Designing a minibinder against a Sushi domain-containing protein

The surface that the binder covered, on a Sushi domain-containing protein from Caniformia, consisted of strands bearing small and aromatic side chains, together with loops bearing arginines. Every structure described here was modeled, and every verdict on binding is a prediction drawn from the modeled interface, not a measurement.

Target sequence: MQISWQQSPSLLSHAPLLGSPQRSVYLESRYLHVQMGALRDCSFPPELPNAIQSVGDQQSFPEKFTVTYKCKEGFVKVPGKADSVVCLNNKWSEVAEFCNRSCDVPTRLQFASLKKSFTKQNYFPVGSVVEYECRPGYQRDHLLSGKLTCLLNFTWSKPDEFCKRKSCPNPGDLRHGHVNIPTDILYAAVIHFSCNKGYRLVGAASSYCSIVNDDVGWSDPLPECQGKTEKKPKLSS

Starting binder, a helical design of 81 residues: GELERALAELRRLLEQVRELREEDGEYDEEEEEFVAQMDAMIESLMATLAAGYQAGDPRIFRKLIEAAQRFIEKRRRRRRQ

This is the structural model for those sequences.
């Protein structure tokens, strides 16, 4: 662009007495060089169905300029196909249609993760099947399918709950206190400890069902409820 | 109260984790499992509040907040490389 309409007159400041003829030849040679370069420019890149490019209002592109397309919403690049064109000798390189309808990324599930073989895949045509495995803290219900299918409307099939929260061991009883179970003892559940009147809680006041050694277990052991009479309540003097 | 403030902070940190995911591309498997564990713990803490219990043990919230902050910092260091 900067060379498209003229060159710096400073090149002429070194011209000798013959500077006008030499300067004129030099300016025309530089102008012809710029014009020769522009002969290799490309026009607007080819239109592709289901793809777009972000070239704005630019209508001329220099040699070796690359335009990369992106697929429109609801379409995904078919693996192994080129997604760009390069300007070579005033012509864009060839590019075939490379966008096709696809399901979006497989559904994110709280209880399961996509099997590793599918995590790098981004092209899911109708009929594609992806498989999940249970996350830590969840156990597979083998009566239910752990797979989703890309349906004709390009949405993933609805998952069943094929992974269930594992149960932590029974927390047991707290002597001179109470183990409060607000919801359950399944993975991620929180339980609370309290002591009877006259007893002080020593240890953790709560525990949660967490991942322990590739299974589930309580994050903290039961506390102790210690009698306050052991410490004598006359501390206020 | 304190449970509600702790949940708000954890949700804010989780939102930062999601934003980093969008900015930096993909999580690896370890990072994805961490996010799932955070989601499960947040859901459990919300159920505890709905059942009328105040979680009075700040260690659970401190552990979760610190873990989220370490994850965010680890991810930001990877991006700067």
């Amino acid at each position: 662009m900067q060379i498209s309409w003229q060159q710096s007159p400073s090149l002429l400041s070194h011209a000798p007495l013959l500077g006008s003829p030499q300067r004129s030849v030099y300016l025309e040679s530089r102008y012809l060089h710029v014009q020769m370069g522009a002969l290799r420019d490309c026009s607007f890149p080819p239109e592709l169905p289901n793809a777009i490019q972000s070239v704005g209002d630019q209508q001329s592109f220099p040699e070796k300029f690359t335009v990369t397309y992106k697929c429109k919403e609801g379409f995904v690049k078919v693996p192994g196909k080129a997604d760009s064109v390069v300007c070579l000798n005033n012509k864009w390189s060839e590019v075939a249609e490379f966008c096709n309808r696809s399901c979006d990324v497989p559904t994110r599930l709280q209880f399961a993760s996509l099997k590793k073989s599918f995590t790098k895949q981004n092209y899911f045509p109708v009929g594609s099947v992806v498989e999940y495995e249970c996350r830590p803290g969840y156990q597979r219900d083998h009566l239910l399918s752990g797979k989703l299918t890309c349906l004709l409307n390009f949405t993933w099939s609805k998952p069943d709950e094929f992974c269930k929260r594992k149960s932590c061991p029974n927390p047991g009883d707290l002597r001179h206190g109470h183990v409060n179970i607000p919801t359950d003892i399944l993975y991620a559940a929180v339980i609370h400890f309290s002591c009877n009147k006259g007893y002080r809680l020593v240890g953790a006041a709560s525990s949660y069902c967490s991942i322990v050694n590739d299974d589930v277990g309580w994050s903290d052991p039961l506390p102790e409820c210690q009698g306050k009479t052991e410490k004598k309540p006359k501390l206020s003097s | 109260g304190e449970l509600e403030r702790a949940l708000a902070e954890l949700r804010r940190l989780l939102e930062q984790v999601r934003e980093l995911r969008e900015e930096d591309g993909e999580y690896d498997e370890e990072e994805e499992e961490f996010v799932a564990q955070m989601d499960a713990m947040i859901e459990s803490l919300m159920a505890t509040l709905a059942a009328g219990y105040q979680a009075g043990d700040p260690r659970i919230f401190r552990k979760l907040i610190e873990a989220a902050q370490r994850f965010i910092e680890k991810r930001r260091r990877r991006r700067r490389q």

At the start, the binder's second helix made most of the contacts. Its Glu32 and Glu33 formed salt bridges with target Arg135, and Glu32 also paired with target Arg108, while binder Met41 and Ser44 lay against the strands. The following loop and the third helix reached target His192, Tyr208 and Asp220. Each mutant was made from the running best, initially this design, and compared with it.

1. M41Y replaced binder Met41, in the second helix, which rested against target Ala188 and Tyr208. In the prediction, the substitution seemed to hurt binding badly. No reliable bound arrangement emerged, so there were no new contacts to inspect. A rigid aromatic ring may have been unable to fit where the flexible methionine had.

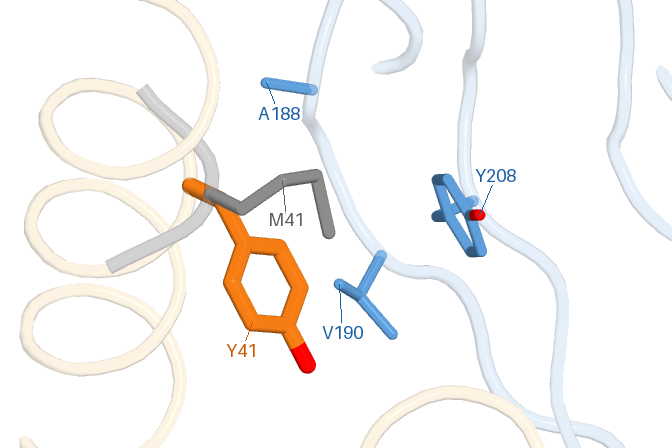
M41Y overlaid on the earlier pose, with the old side chain in gray, the new one in orange, and target Ala188, Val190 and Tyr208 in blue. These views use one predicted model apiece and draw its polar contacts as dashes; the discussion ignores those that don't recur across predictions.

2. A36S, M41K and D57G came together. In the binder's second helix, Ala36 touched target Arg135 and Met41 touched target Ala188 and Tyr208; binder Asp57, in the loop, met target Ala205 and hydrogen-bonded to Ser206. When this mutant was modeled, the complex was greatly destabilized and had no dependable pose. Placing a lysine charge in a nonpolar contact was a plausible cause, although the substitutions could not be judged separately.

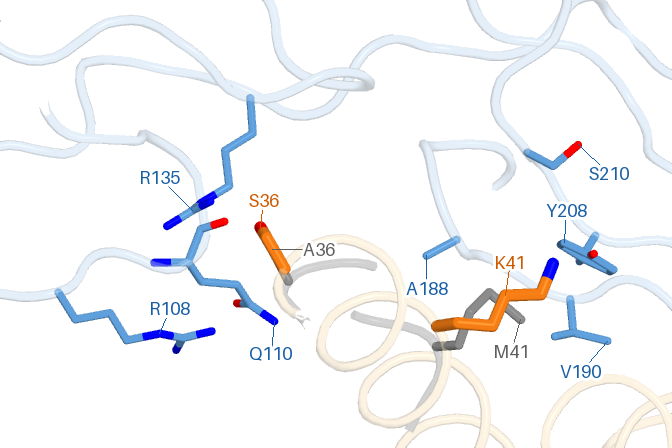
M41K and A36S overlaid on the earlier pose, with target residues including Arg135, Ala188 and Tyr208.

3. M41S put a small polar residue in place of the same methionine, next to target Ala188 and Tyr208. The prediction was a far worse binder, whose placement remained uncertain. Since both a bulkier and a smaller replacement fared poorly, the site probably suited methionine's combination of reach, flexibility and nonpolar surface. The starting design remained the running best.

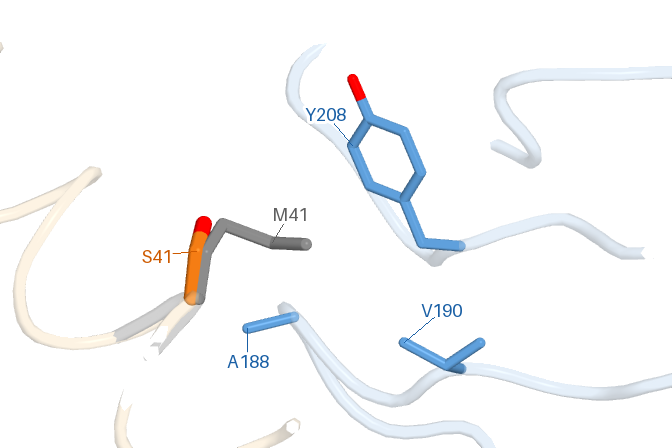
M41S overlaid on the earlier pose, beside target Ala188, Val190 and Tyr208.

4. Q37H changed binder Gln37, in the second helix, which only grazed target Tyr187 and Ile211. This seemed to help predicted binding. His37 lay against Tyr187 and hydrogen-bonded to it, suggesting that a flat ring with polar nitrogens made a better partner for the tyrosine. Binder Ala40 also gained contact with Tyr187, and the backbone of binder Ala36 gained a hydrogen bond to target Gln110. Q37H was carried forward.

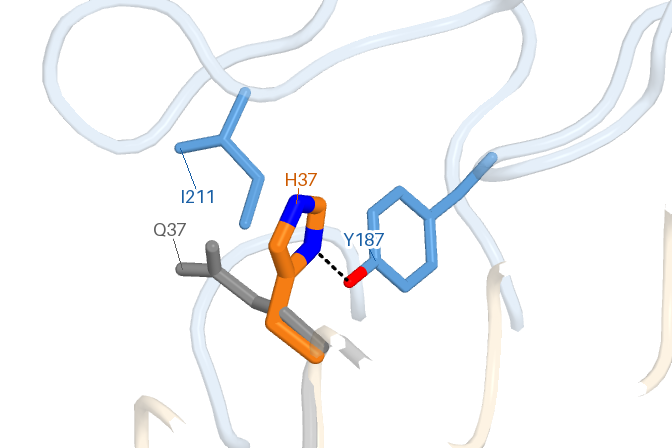
Q37H with target Tyr187 and Ile211.

5. D39L replaced binder Asp39, in the second helix, which formed a salt bridge with target Arg108. When it was modeled, the stability of the complex was essentially unaffected. Leu39 merely brushed target Gln110, while binder Arg18 came into contact with Arg108. The salt bridge may have been worth little, as is common when water competes for the charges. The substitution was not kept.

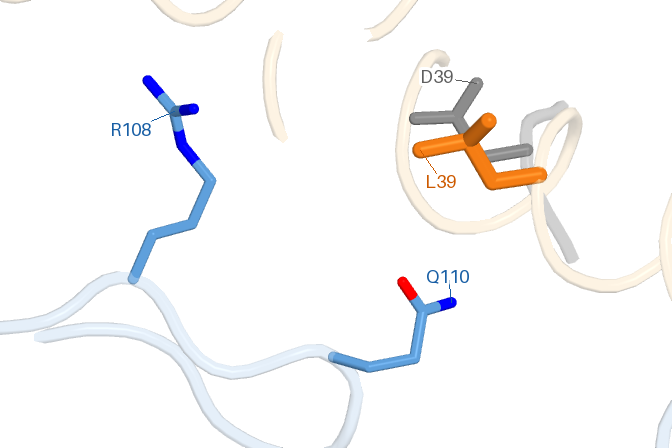
D39L with target Arg108 and Gln110.

6. S44R changed binder Ser44, in the second helix, which sat against target Ala188 and hydrogen-bonded to its backbone. The result was a worse predicted binder, and it was dropped. Arg44 touched target Arg165, Ala188 and Ala189, but lost the hydrogen bond and brought its positive charge close to Arg165. Those costs probably outweighed the added packing.

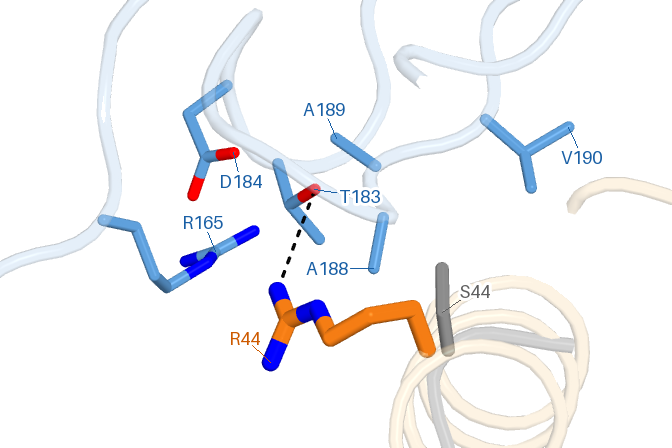
S44R with target residues including Arg165, Ala188 and Ala189.

7. S44L exchanged the same serine, with its hydrogen bond to target Ala188, for a nonpolar residue. It seemed to hurt predicted binding severely, and the model settled on no trustworthy pose. Leucine's branched side chain cannot form hydrogen bonds, so it may have crowded the site while leaving polar target groups without a partner. Ser44 stayed.

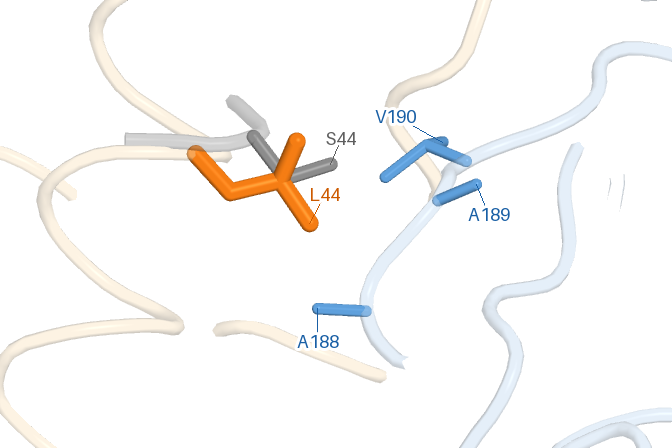
S44L overlaid on the earlier pose, beside target Ala188, Ala189 and Val190.

8. E33K reversed the charge of binder Glu33, in the second helix, which touched target Pro136 in the running best and had paired with Arg135 in the starting design. The modeled complex was strongly destabilized, and the mutant was discarded. Its contacts could not be assigned reliably, but repulsion between the lysine and target Arg135 was a reasonable explanation.

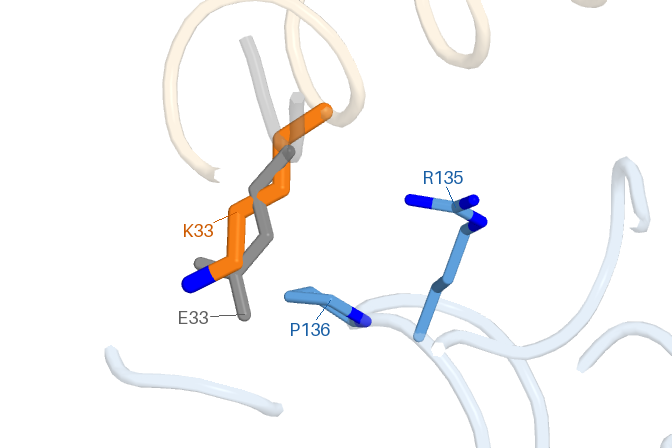
E33K with target Arg135 and Pro136.

9. T48W, I60D and L64I were combined. Binder Thr48, in the second helix, touched target His192. In the binder's third helix, Ile60 lay across target Ser206, Ser207 and Tyr208, while Leu64 had no consistent contact. The prediction was a much worse binder without a credible pose, so none was kept. Burying an aspartate or forcing in a tryptophan could each have been costly.

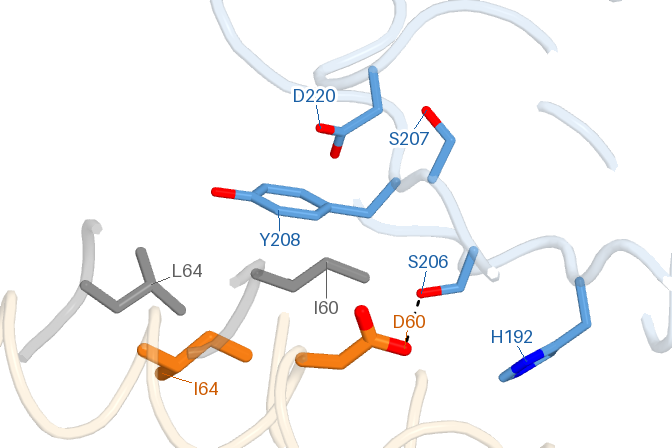
I60D and L64I with target residues including Ser206, Ser207 and Tyr208.

10. D57A trimmed binder Asp57, in the loop, which by then only skimmed target Ala204, Ala205 and Ser206. The substitution seemed to help binding in the model. Ala57 itself made just a glancing contact with target His192, but binder Arg59 and Lys63 both gained salt bridges with target Asp220. Removing a nearby negative charge may have freed them to pair with the target. D57A joined Q37H in the running best.

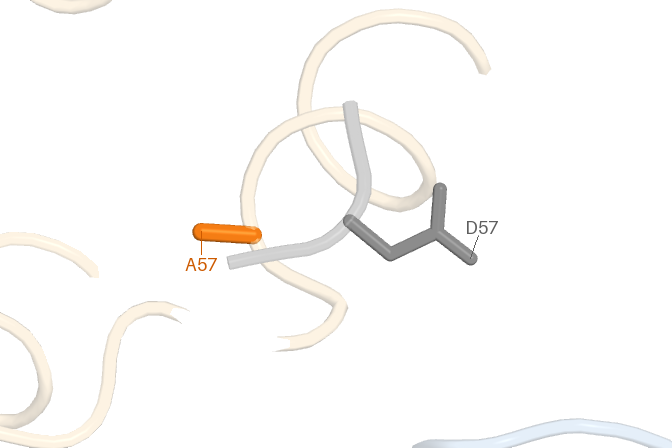
D57A, with the old binder overlaid on the new pose and no target residue near enough to be drawn.

11. M41W, S44K and A51V enlarged three side chains of the binder's second helix. Met41 touched target Ala188 and Tyr208, Ser44 hydrogen-bonded to target Ala188, and Ala51 scarcely reached target Pro182. When these were modeled, the complex was severely destabilized and its geometry was uncertain. Earlier mutants suggested two liabilities, a large ring at position 41 and a positive charge at 44, though neither was isolated here. The running best stood.

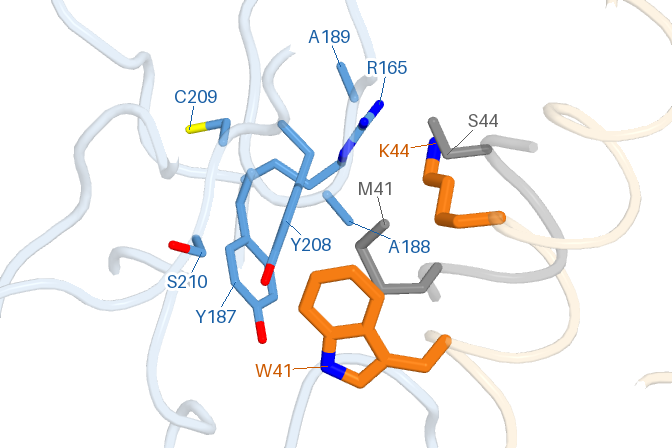
M41W and S44K with target residues including Arg165, Ala188 and Tyr208.

12. L45N, I60M and K63H spanned the second and third helices. Binder Leu45 rested on target Val190, binder Ile60 on target Tyr208, and binder Lys63 paired with target Asp220. The mutant was predicted to be a worse binder and was set aside. Met60 still met Tyr208, but Asn45 hardly reached Val190 and His63 made no lasting contact. The loss of nonpolar packing, of the salt bridge, or of both could have been responsible.

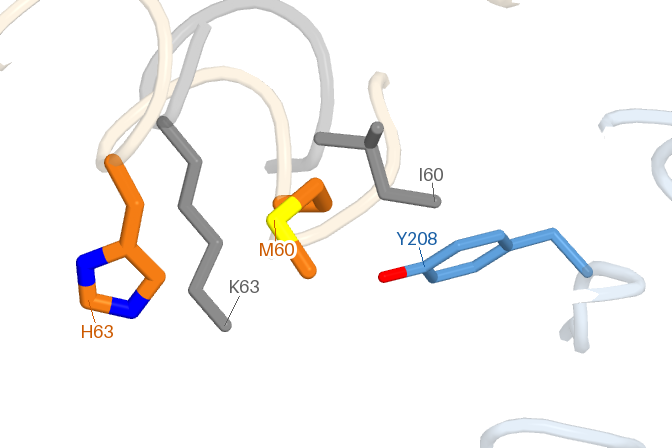
I60M and K63H beside target Tyr208, with the old binder overlaid on the new pose.

13. A40W enlarged binder Ala40, in the second helix, which touched target Tyr187. This seemed to hurt predicted binding, and it was not retained. Trp40 contacted target Gln110, Arg165 and Ala188 and hydrogen-bonded to Tyr138. However, binder Glu32 and Asp39 lost their salt bridges with target Arg135 and Arg108, respectively. The bulky ring probably won its own contacts by displacing the rest of the helix.

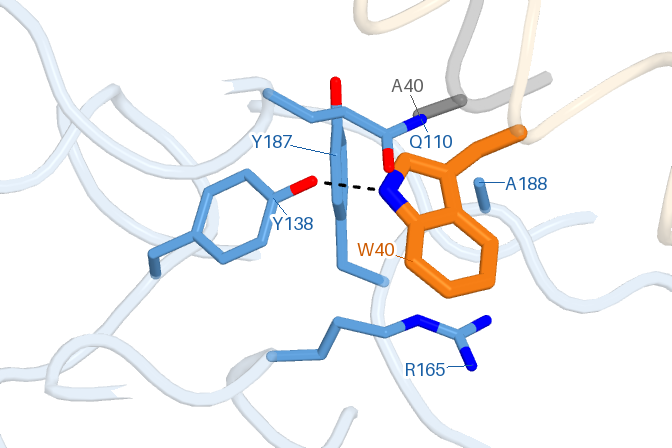
A40W with target Gln110, Tyr138, Arg165, Tyr187 and Ala188.

14. S44E placed an acid where binder Ser44 hydrogen-bonded to the backbone of target Ala188. When it was modeled, the complex was heavily destabilized, leaving no dependable contacts. Pairing with target Arg165 might have been expected, but a carboxylate cannot donate a hydrogen bond and may have been costly to bury near backbone carbonyls. The serine was again retained.

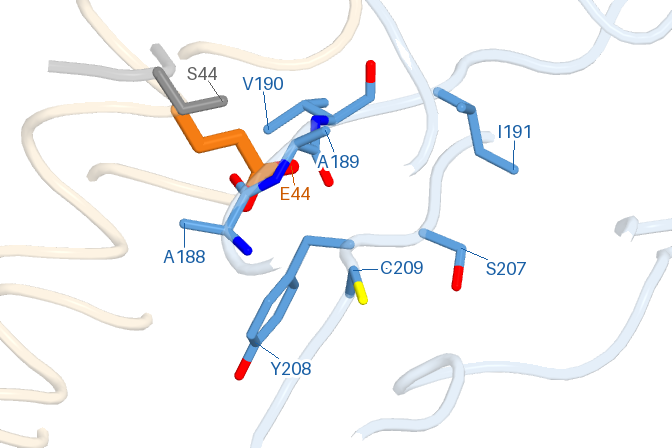
S44E overlaid on the earlier pose, with target residues including Ala188, Ala189 and Tyr208.

15. D39E, A40V and S44Q all lay in the binder's second helix, where Asp39 paired with target Arg108, Ala40 touched target Tyr187, and Ser44 bonded to target Ala188. The prediction was a better binder, and all three were carried forward. Glu39 kept the salt bridge, and Val40 met target Gln110, Tyr187 and Ala188. Gln44 lay against target Arg165, Ala188 and Ala189 and hydrogen-bonded to Arg165. Modest bulk at 40 and a neutral amide at 44 plausibly improved the fit, but no single substitution could be credited.

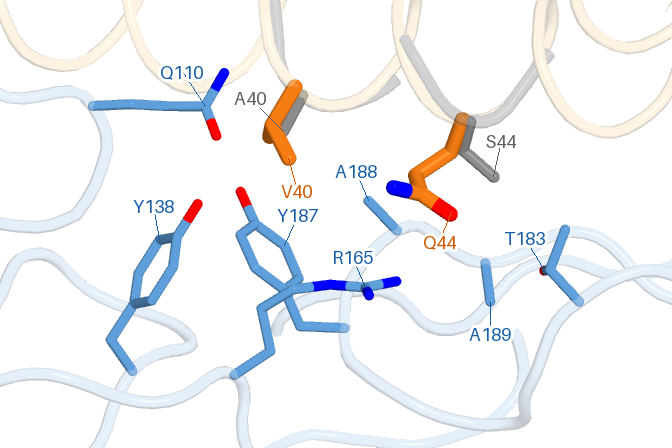
S44Q and A40V with target residues including Gln110, Arg165, Tyr187 and Ala188.

16. L64I, now on its own, changed binder Leu64, a third-helix residue with no persistent target contact. It seemed to help predicted binding and was kept. Ile64 only grazed target Tyr208, too little to explain the gain directly. Binder His37 switched its hydrogen bond from target Tyr187 to Tyr208, binder Tyr53 bonded to target Asn180, and binder Ala55 met target His192, suggesting subtle repacking. The poor result of mutant 9 therefore more likely arose from T48W, I60D or both.

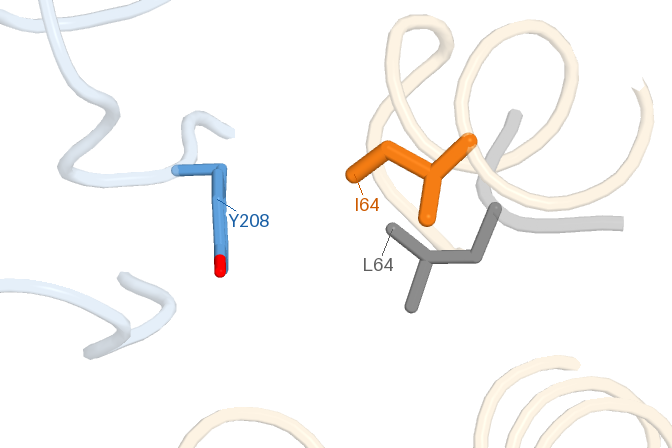
L64I with target Tyr208.

The best design overall was mutant 16, which carried Q37H, D39E, A40V, S44Q, D57A and L64I. It was predicted to bind far better than the starting design, and its interface was modeled with confidence.

Final sequence: GELERALAELRRLLEQVRELREEDGEYDEEEEEFVAHMEVMIEQLMATLAAGYQAGAPRIFRKIIEAAQRFIEKRRRRRRQ

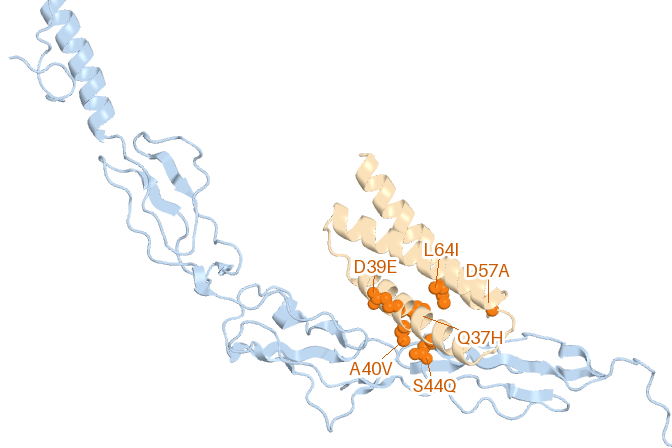
The whole final complex, with the target in pale blue, the binder in pale orange, and side chains that differ from the start as orange spheres.

At the center of the interface, the predictions favored nonpolar side chains over target Val190 and Tyr208, supplied by binder Met41, Pro58, Ile60 and Phe61. Beside them, they favored histidine at binder position 37 and a compact nonpolar residue at 40, both against target Tyr187. Position 44 did best with a neutral hydrogen-bonding side chain, either serine or, in combination with Glu39 and Val40, glutamine. Alanine at 57 and isoleucine at 64 were also preferred, apparently for indirect reasons.

Facing target Arg108 and Arg135, the favored designs kept acids at binder positions 32, 33 and 39, although the one at 39 appeared dispensable. The predictions argued against lysine at 33, tryptophan at 40, tyrosine or serine at 41, and leucine or either charge at 44. Less certainly, because they were tested only in combinations, polar replacements for binder Leu45 and Ile60 were disfavored too.